Mutating a nanobody against a TraR/DksA family regulator

The target was a transcriptional regulator of the TraR/DksA family, or possibly one domain of it. The binding site was a mostly helical surface, with leucines set among many acidic side chains.

Target sequence: MNDRKAELETLRADLKARLSRFEAHQHREGGALDKDFEEQATQTQNDEVVDSLETETRTELAQIERALERINNGVGDECETCGEAIDPRRLQVLPYTTLCVDCAED

Starting nanobody (VHH, 115 residues): QVQLQESGGGLVQAGGSLRLSCAVSGITISHYWMYWYRQAPGKQRELVAIILVLGSTAYADSAKGRFTISRDNTKNTVYLQMDNLKPEDTAVYYCNAQTASENYWGQGTQVTVSS

This is the structural model for those sequences.
């Protein structure tokens, strides 16, 4: 289990940073809105995409935090639905998963 | 060194389909938001599709229902399946990889849709 927790912690930090920029945008508190979100590419014609990204970012962050909590509680390698061990190869490719392949397919 | 290499572009008739690929080296895409952008001559670069770290997706209105972004982390590759292509989809398509602090671009692949 090589650095699964460290990988998730890096992802969490990155998503938190991205989310705080979306929150500043919606509240117009950060001033320099969207500079890092930005650039040439994220032009204003797709404000609906920005709102969707915030929602999806919150969802993904929650999944990462749940996986980290389970790792910290010593159950990070057990399927949360059926209780069986999650394949270590699956955890390597999908460090955030809390489900074995059978339960995830449902 | 990070490289993003797009491929799969070309000439196609309206109504046709193409699948673009973005092969990535130097980073592991599983930690990146992966984007497809496009730029037609004389226009600003515009977002087409995004796939987030855990696989959630978002699409520009112009792409919704016709384009599908996906990725294969084991091949370190991102895809854009484009169906029901229209002449207005003609553009250079760019792959882009981002974190909060990193931003990498590919060189682009030309897509030309004839009427």
């Amino acid at each position: 289990m090589n650095d699964r927790k460290a990988e998730l912690e890096t992802l969490r930090a990155d998503l938190k940073a991205r989310l705080s920029r979306f929150e500043a945008h919606q509240h117009r508190e950060g001033g320099a809105l969207d500079k890092d979100f930005e650039e040439q590419a994220t032009q204003t014609q797709n404000d609906e995409v920005v709102d969707s990204l915030e929602t999806e970012t919150r969802t993904e962050l929650a999944q990462i935090e749940r996986a980290l909590e389970r790792i910290n509680n010593g159950v990070g390698d057990e399927c949360e639905t059926c209780g069986e061990a999650i394949d270590p190869r699956r955890l390597q490719v999908l460090p955030y998963t809390t489900l074995c392949v059978d339960c995830a397919e449902d | 060194q990070v490289q993003l290499q797009e491929s799969g572009g070309g000439l196609v008739q309206a109504g046709g389909s193409l699948r673009l690929s973005c092969a990535v080296s130097g980073i592991t895409i599983s930690h990146y938001w992966m984007y497809w952008y496009r730029q037609a001559p004389g226009k600003q670069r515009e977002l087409v599709a995004i796939i987030l770290v855990l696989g959630s997706t978002a699409y520009a209105d112009s792409a919704k229902g016709r384009f599908t972004i996906s990725r294969d982390n084991t091949k370190n590759t991102v895809y854009l399946q484009m169906d029901n292509l229209k002449p207005e989809d003609t553009a250079v398509y760019y792959c882009n990889a981002q974190t909060a602090s990193e931003n990498y671009w590919g060189q682009g692949t030309q897509v030309t849709v004839s009427s």

Numbering runs sequentially along each chain, without an antibody scheme. The structures and binding effects all came from prediction, so they are plausible estimates, not measurements. At the start, the nanobody's CDR2 lay against target L53, E56 and E60, while CDR1 and CDR3 reached toward target E7, L11, D14 and R18. Each mutant was built on the best design so far, which I call the template.

The first mutant combined W33E and L52R. W33 in CDR1 had rested on target L15, R18, F22, L53 and T57, and L52 in CDR2 on target L53, E56 and E60. Predicted affinity fell sharply. No reliable pose emerged, perhaps because charged groups were a poor substitute for two hydrophobic contacts, though neither mutation could be blamed alone.

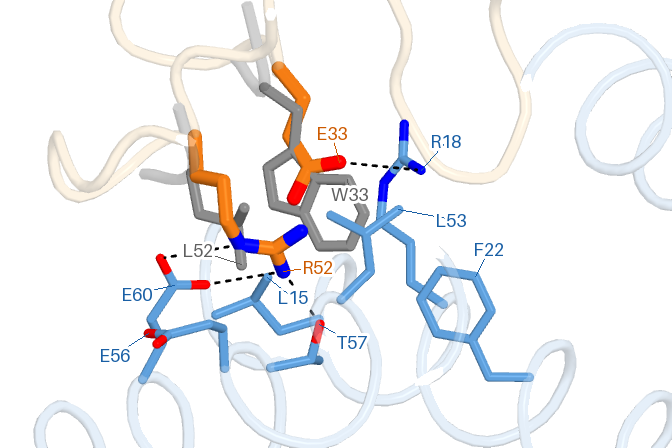
L52R and W33E near target L15, R18, L53 and E60, with old side chains gray, new ones orange and target residues blue. In every panel, a dashed line is a polar contact in that particular model; some don't hold up in repeat predictions, and the text doesn't count them.

L52Q came paired with G55N, also in CDR2. The leucine had lain against target L53, E56 and E60, and the glycine backbone had hydrogen-bonded to E60. The result was a large predicted loss. This complex could not be placed with confidence either. Glutamine may have been too polar, or the loop may have needed glycine's conformational freedom.

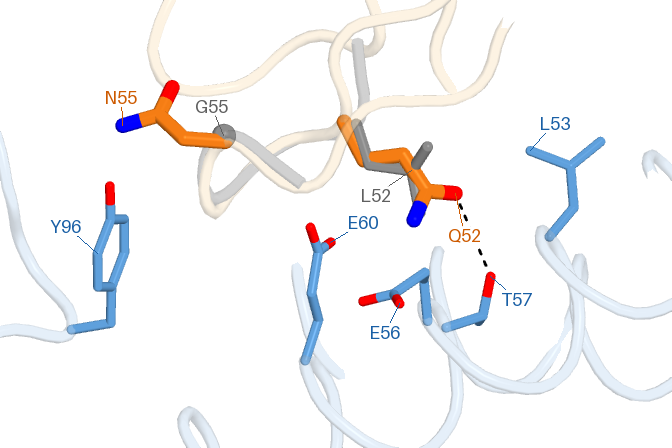
L52Q and G55N near target L53, E56, E60 and Y96.

S56G removed a CDR2 side chain that had hydrogen-bonded to target E56 and E60. Predicted binding was essentially unchanged, and the template stayed. Glycine kept the backbone hydrogen bond to E60, which suggested that the serine hydroxyl was dispensable.

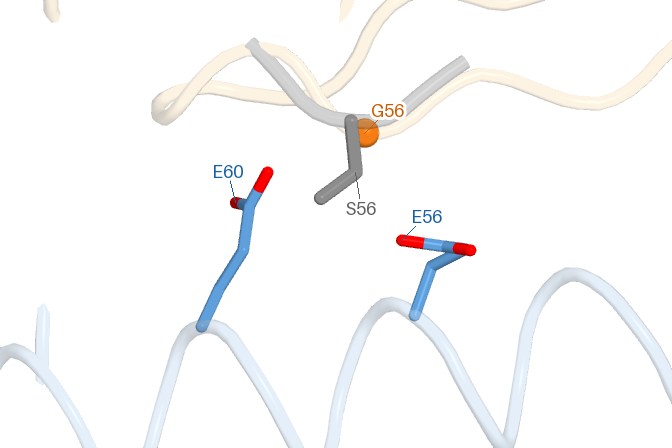
S56G beside target E56 and E60.

S56R replaced that same serine, together with Q98S in CDR3, where the glutamine had bonded to target R18 through its backbone. Predicted affinity rose, and this mutant became the template. Nanobody R56 formed a salt bridge with target E56, lay along T59 and E60, and kept its backbone bond, while S98 added a side-chain hydrogen bond to target R18. Elsewhere, nanobody L47 and N103 picked up bonds to target Q45 and E39. A positive charge plausibly suited this acidic patch, but the pair shared the credit.

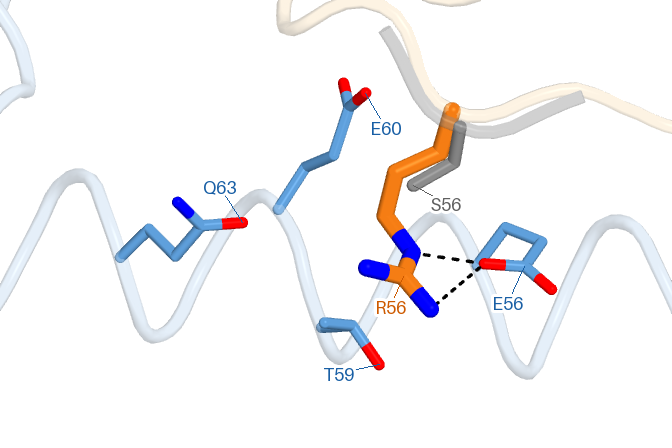
S56R beside target E56, T59, E60 and Q63.

L52W enlarged the leucine nestled against target L53, E56, T57 and E60. Predicted binding was far weaker. There was no trustworthy pose to inspect, but I would infer that this spot needed a hydrophobic group of the right size and could not accommodate an indole.

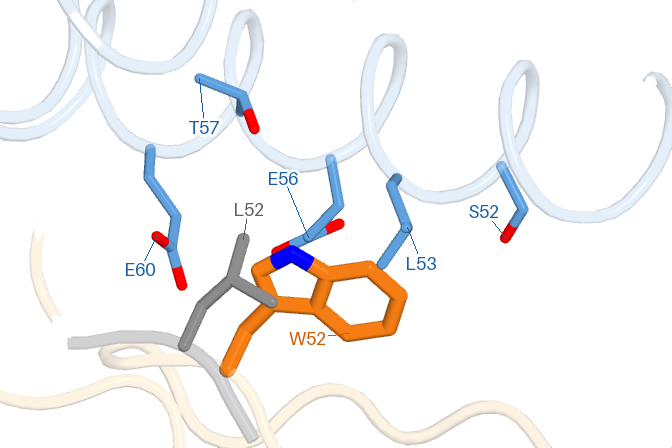
L52W among target S52, L53, E56, T57 and E60.

W33T and S98N changed the tryptophan covering target L15, R18, F22, L53 and T57 and the serine bonded to R18. A large predicted loss followed. T33 only grazed target R18, and N98 kept a side-chain bond to it but lost the backbone one. The bonds from nanobody L47 and N103 also vanished. Lost ring packing was a likely cause, though it was not isolated.

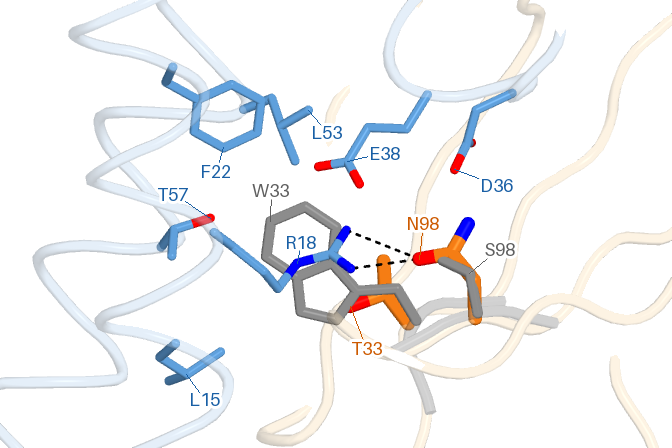
W33T and S98N near target L15, R18, F22 and L53.

I50Y in CDR2 was tested with T99N in CDR3. I50 had touched target L53, and the T99 backbone had bonded to target R18. Predicted affinity held level, so neither was kept. Y50 packed against target V49 and L53 and hydrogen-bonded to S52 and the nearby backbone, whereas N99 merely brushed target D14 and R21. The two effects may have cancelled, or both may have been small.

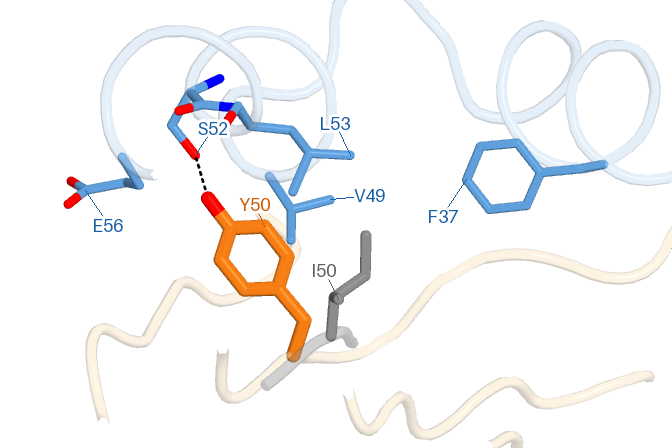
I50Y near target V49, S52 and L53.

L54P and T57I both fell in CDR2. L54 had packed against target E60, Q63, I64 and Y96 and bonded to E60 through its backbone, while nanobody T57 had hardly reached target E56. Predicted affinity dropped steeply. No dependable pose was found. Proline has no backbone NH to donate to a carboxylate, making it the likelier, though unproven, culprit.

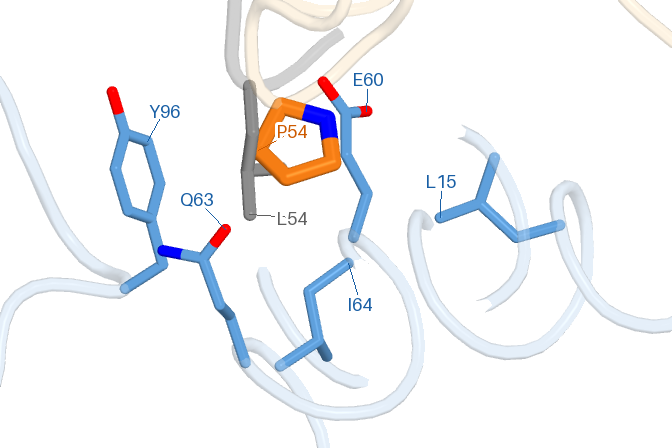
L54P, laid onto the earlier design's pose, near target E60, Q63, I64 and Y96.

V53F altered a CDR2 valine that had contacted target L11 and L15 and made a backbone bond to E60. This gave a predicted gain and a new template. F53 retained those contacts and extended to target D14, although hydrogen bonds from nanobody L47, T99 and N103 disappeared. The ring presumably covered the two leucines more fully.

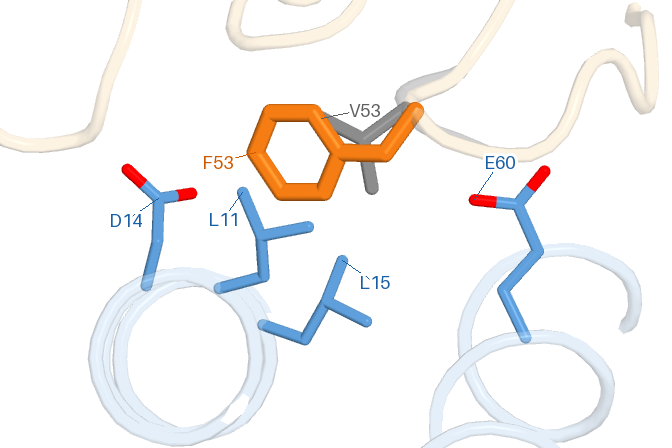
V53F beside target L11, D14, L15 and E60.

L54W put a larger side chain where leucine had met target E60, Q63, I64 and Y96. Binding was predicted to be much weaker. W54 touched the same residues, but the pose shifted. Nanobody G55 lost its bond to target E60, and nanobody L52 and F53 lost contact with target T57 and D14, respectively. New bonds from nanobody S30 and W33 apparently did not compensate. The extra bulk probably unseated the loop.

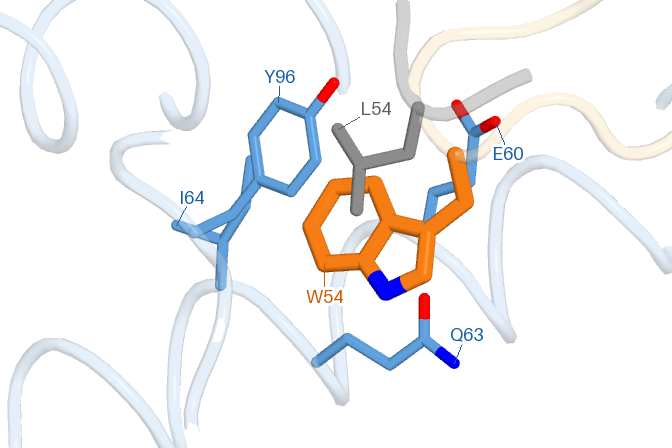
W54 from the L54W mutation among target E60, Q63, I64 and Y96.

W33F was combined with A58V in CDR2. The tryptophan had spanned target L15, R18, F22, L53 and T57, and the alanine had touched only target L53. Predicted binding was stronger, and both mutations entered the template. F33 kept just target L15 and R18, while V58 reached target S52, L53 and E56, and nanobody H31 gained packing against target L11. Valine may have filled spare room, or the smaller ring may have let CDR1 settle closer.

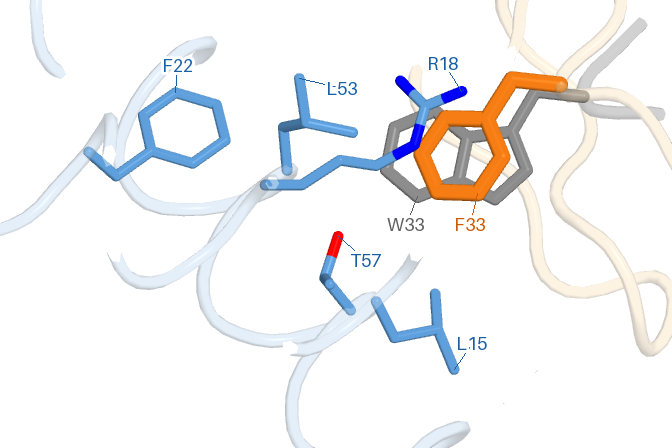
W33F near target L15, R18, F22, L53 and T57.

S30R changed a CDR1 serine that had no consistent contact with the target. Predicted affinity stayed about the same, and the mutation was dropped. R30 made a salt bridge with target E7, bonded to the Q92 backbone and lay against P95. Such contacts at an exposed edge may only just repay the cost of desolvating and ordering an arginine.

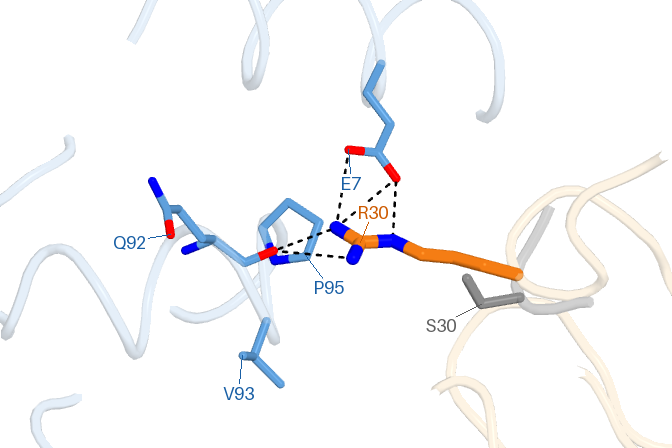
S30R near target E7, Q92, V93 and P95.

S30R was then paired with S98Q, changing both the unengaged serine and the one that bonded to target R18 through side chain and backbone. There was no clear predicted gain or loss. R30 made the same contacts as before, and Q98 held only the backbone bond to target R18. Neither side chain seemed decisive.

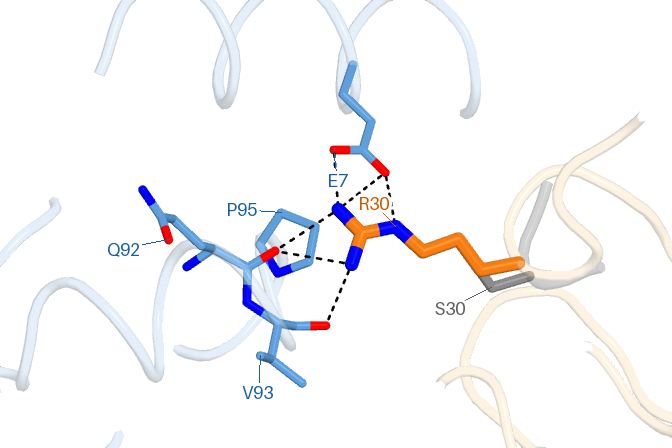
S30R beside target E7, Q92, V93 and P95.

S98Q alone restored the starting residue in place of the serine bonded to target R18. Predicted binding was comparable to the template's. Q98 kept the backbone bond and added one to target Q40, and nanobody F33 reached target L53. The serine's own bond to R18 therefore looked replaceable.

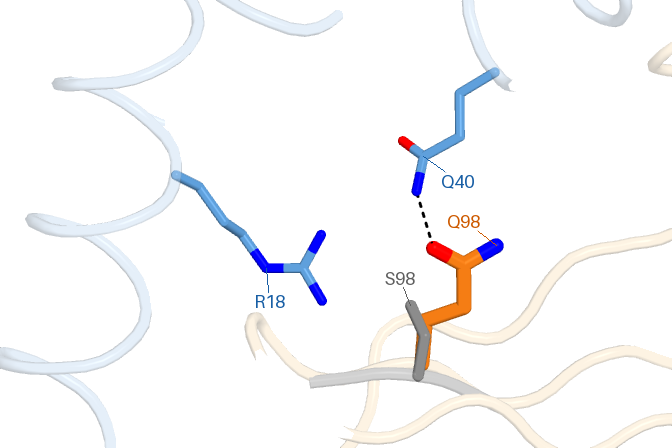
S98Q near target R18 and Q40.

R56S reverted the arginine that had salt-bridged target E56 and lain along T59 and E60. Predicted affinity hardly moved. Nanobody S56 still packed against both glutamates and bonded to E60 through backbone and side chain, and F33 again touched target L53. Thus neither half of the earlier S56R and Q98S pair was individually needed in this template.

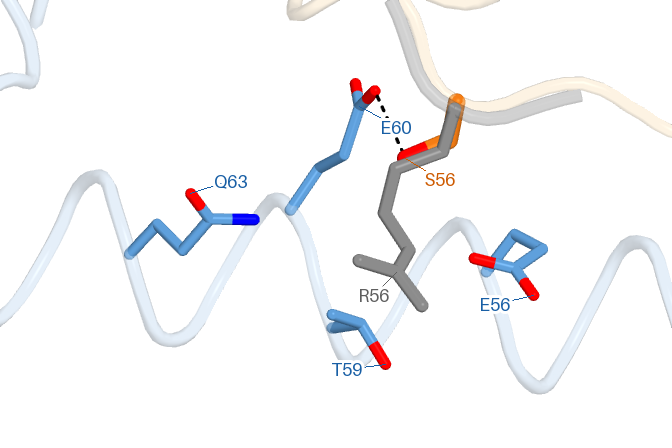
R56S beside target E56, T59, E60 and Q63.

F53V undid the phenylalanine resting on target L11, D14 and L15. Predicted binding was much the same. Valine gave up D14 but kept both leucines and the backbone bond to target E60, while nanobody F33 picked up target L53. The ring's earlier advantage may have depended on the residues then at nanobody positions 33 and 58, but the contacts did not settle this.

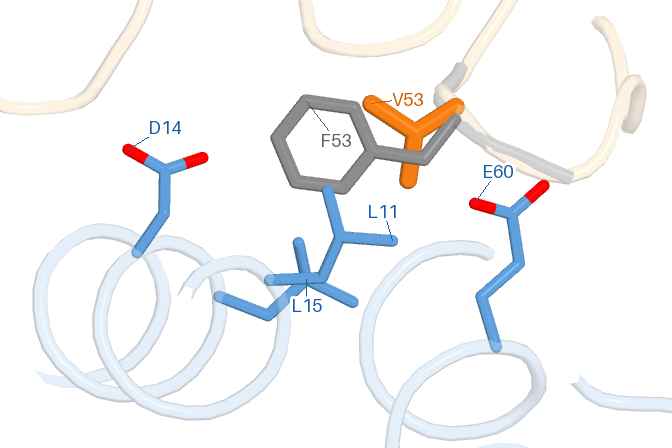
F53V beside target L11, D14, L15 and E60.

F33R and G55I replaced the ring on target L15 and R18 and the glycine bonded to target E60. The predicted loss was large. R33 found a salt bridge with target E60 and a bond to T57, but left L15 and sat near the like-charged R18. I55 only skimmed target Y96, and both it and nanobody R56 lacked their backbone bonds to E60. Charge repulsion and a distorted CDR2 could each have contributed.

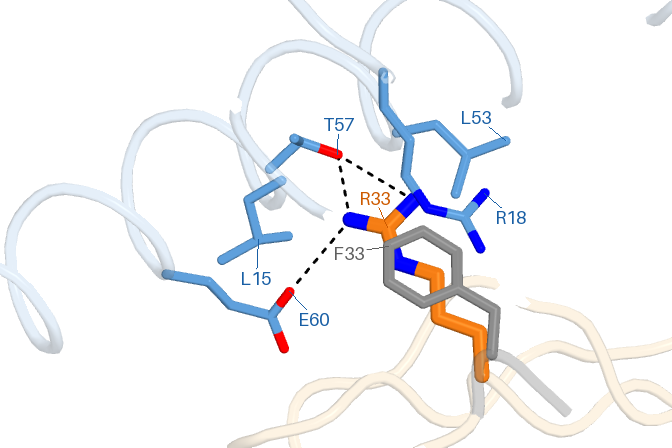
F33R near target L15, R18, L53, T57 and E60.

F53V and R56S together removed the ring on target L11, D14 and L15 and the salt bridge to target E56. Predicted affinity was again roughly unchanged, so the template stood. Both replacements kept their backbone bonds to target E60, and nanobody F33 touched target L53. Apparently the two larger side chains had not simply been covering for each other.

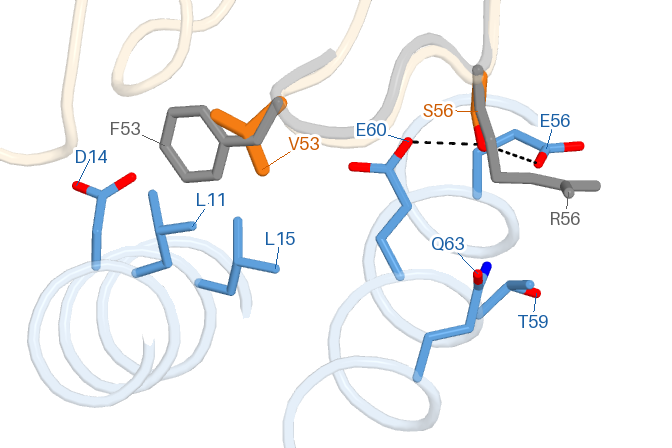
R56S and F53V near target L11, L15, E56 and E60.

F33Y and R56Y changed the ring on target L15 and R18 and the arginine paired with target E56. Predicted binding was weaker. Y33 added packing on target L53 and a bond to T57. Y56 bonded to target Q63 but lost the salt bridge and the backbone bond to E60, and nanobody L52 lost contact with target T57. Since serine had managed without the salt bridge, the backbone bond or the added hydroxyl at 33 seemed likelier explanations.

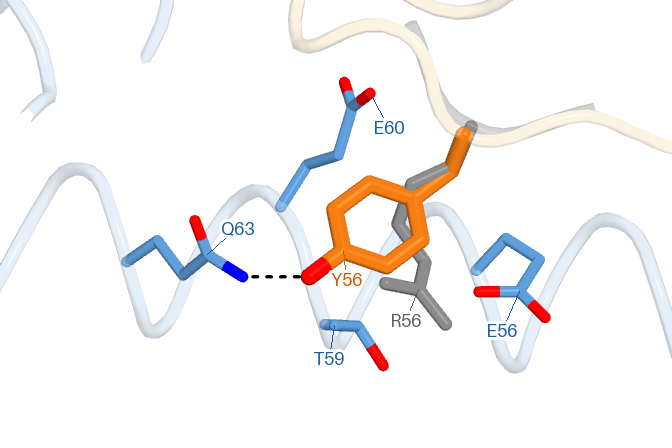
R56Y beside target E56, T59, E60 and Q63.

The best design overall carried W33F, V53F, S56R, A58V and Q98S. It had a confidently modelled interface and a large predicted gain over the start.

Final sequence: QVQLQESGGGLVQAGGSLRLSCAVSGITISHYFMYWYRQAPGKQRELVAIILFLGRTVYADSAKGRFTISRDNTKNTVYLQMDNLKPEDTAVYYCNASTASENYWGQGTQVTVSS

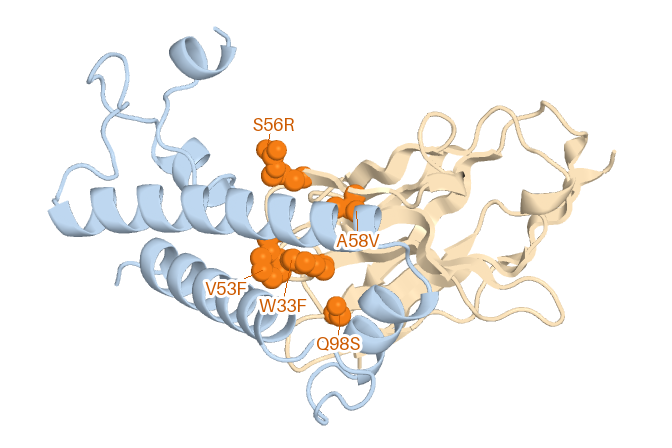
The whole final complex, with the target pale blue, the nanobody pale orange and side chains that differ from the start as orange spheres.

For this target, the predictions favored a CDR2 whose backbone at nanobody positions 53 to 56 hydrogen-bonded to target E60, with leucine at 52 and 54 and glycine at 55. They also favored hydrophobic cover for target L11, L15 and L53, supplied by phenylalanine at nanobody 33 alongside valine at 58 (only tested as a pair), and by phenylalanine or valine at 53. Nanobody position 56 accepted arginine, serine or glycine, and 98 accepted serine or glutamine, each keeping its backbone bond.

The clearest thing to avoid was tryptophan at nanobody 52 or 54, each a large predicted loss by itself. Charged or small polar residues at 33, polar ones at 52, proline at 54, replacements for G55 and tyrosines at 33 and 56 also fared poorly, though only in double mutants. An extra salt bridge at the rim brought no predicted benefit, so a well-seated CDR2 appeared to matter more than added charge.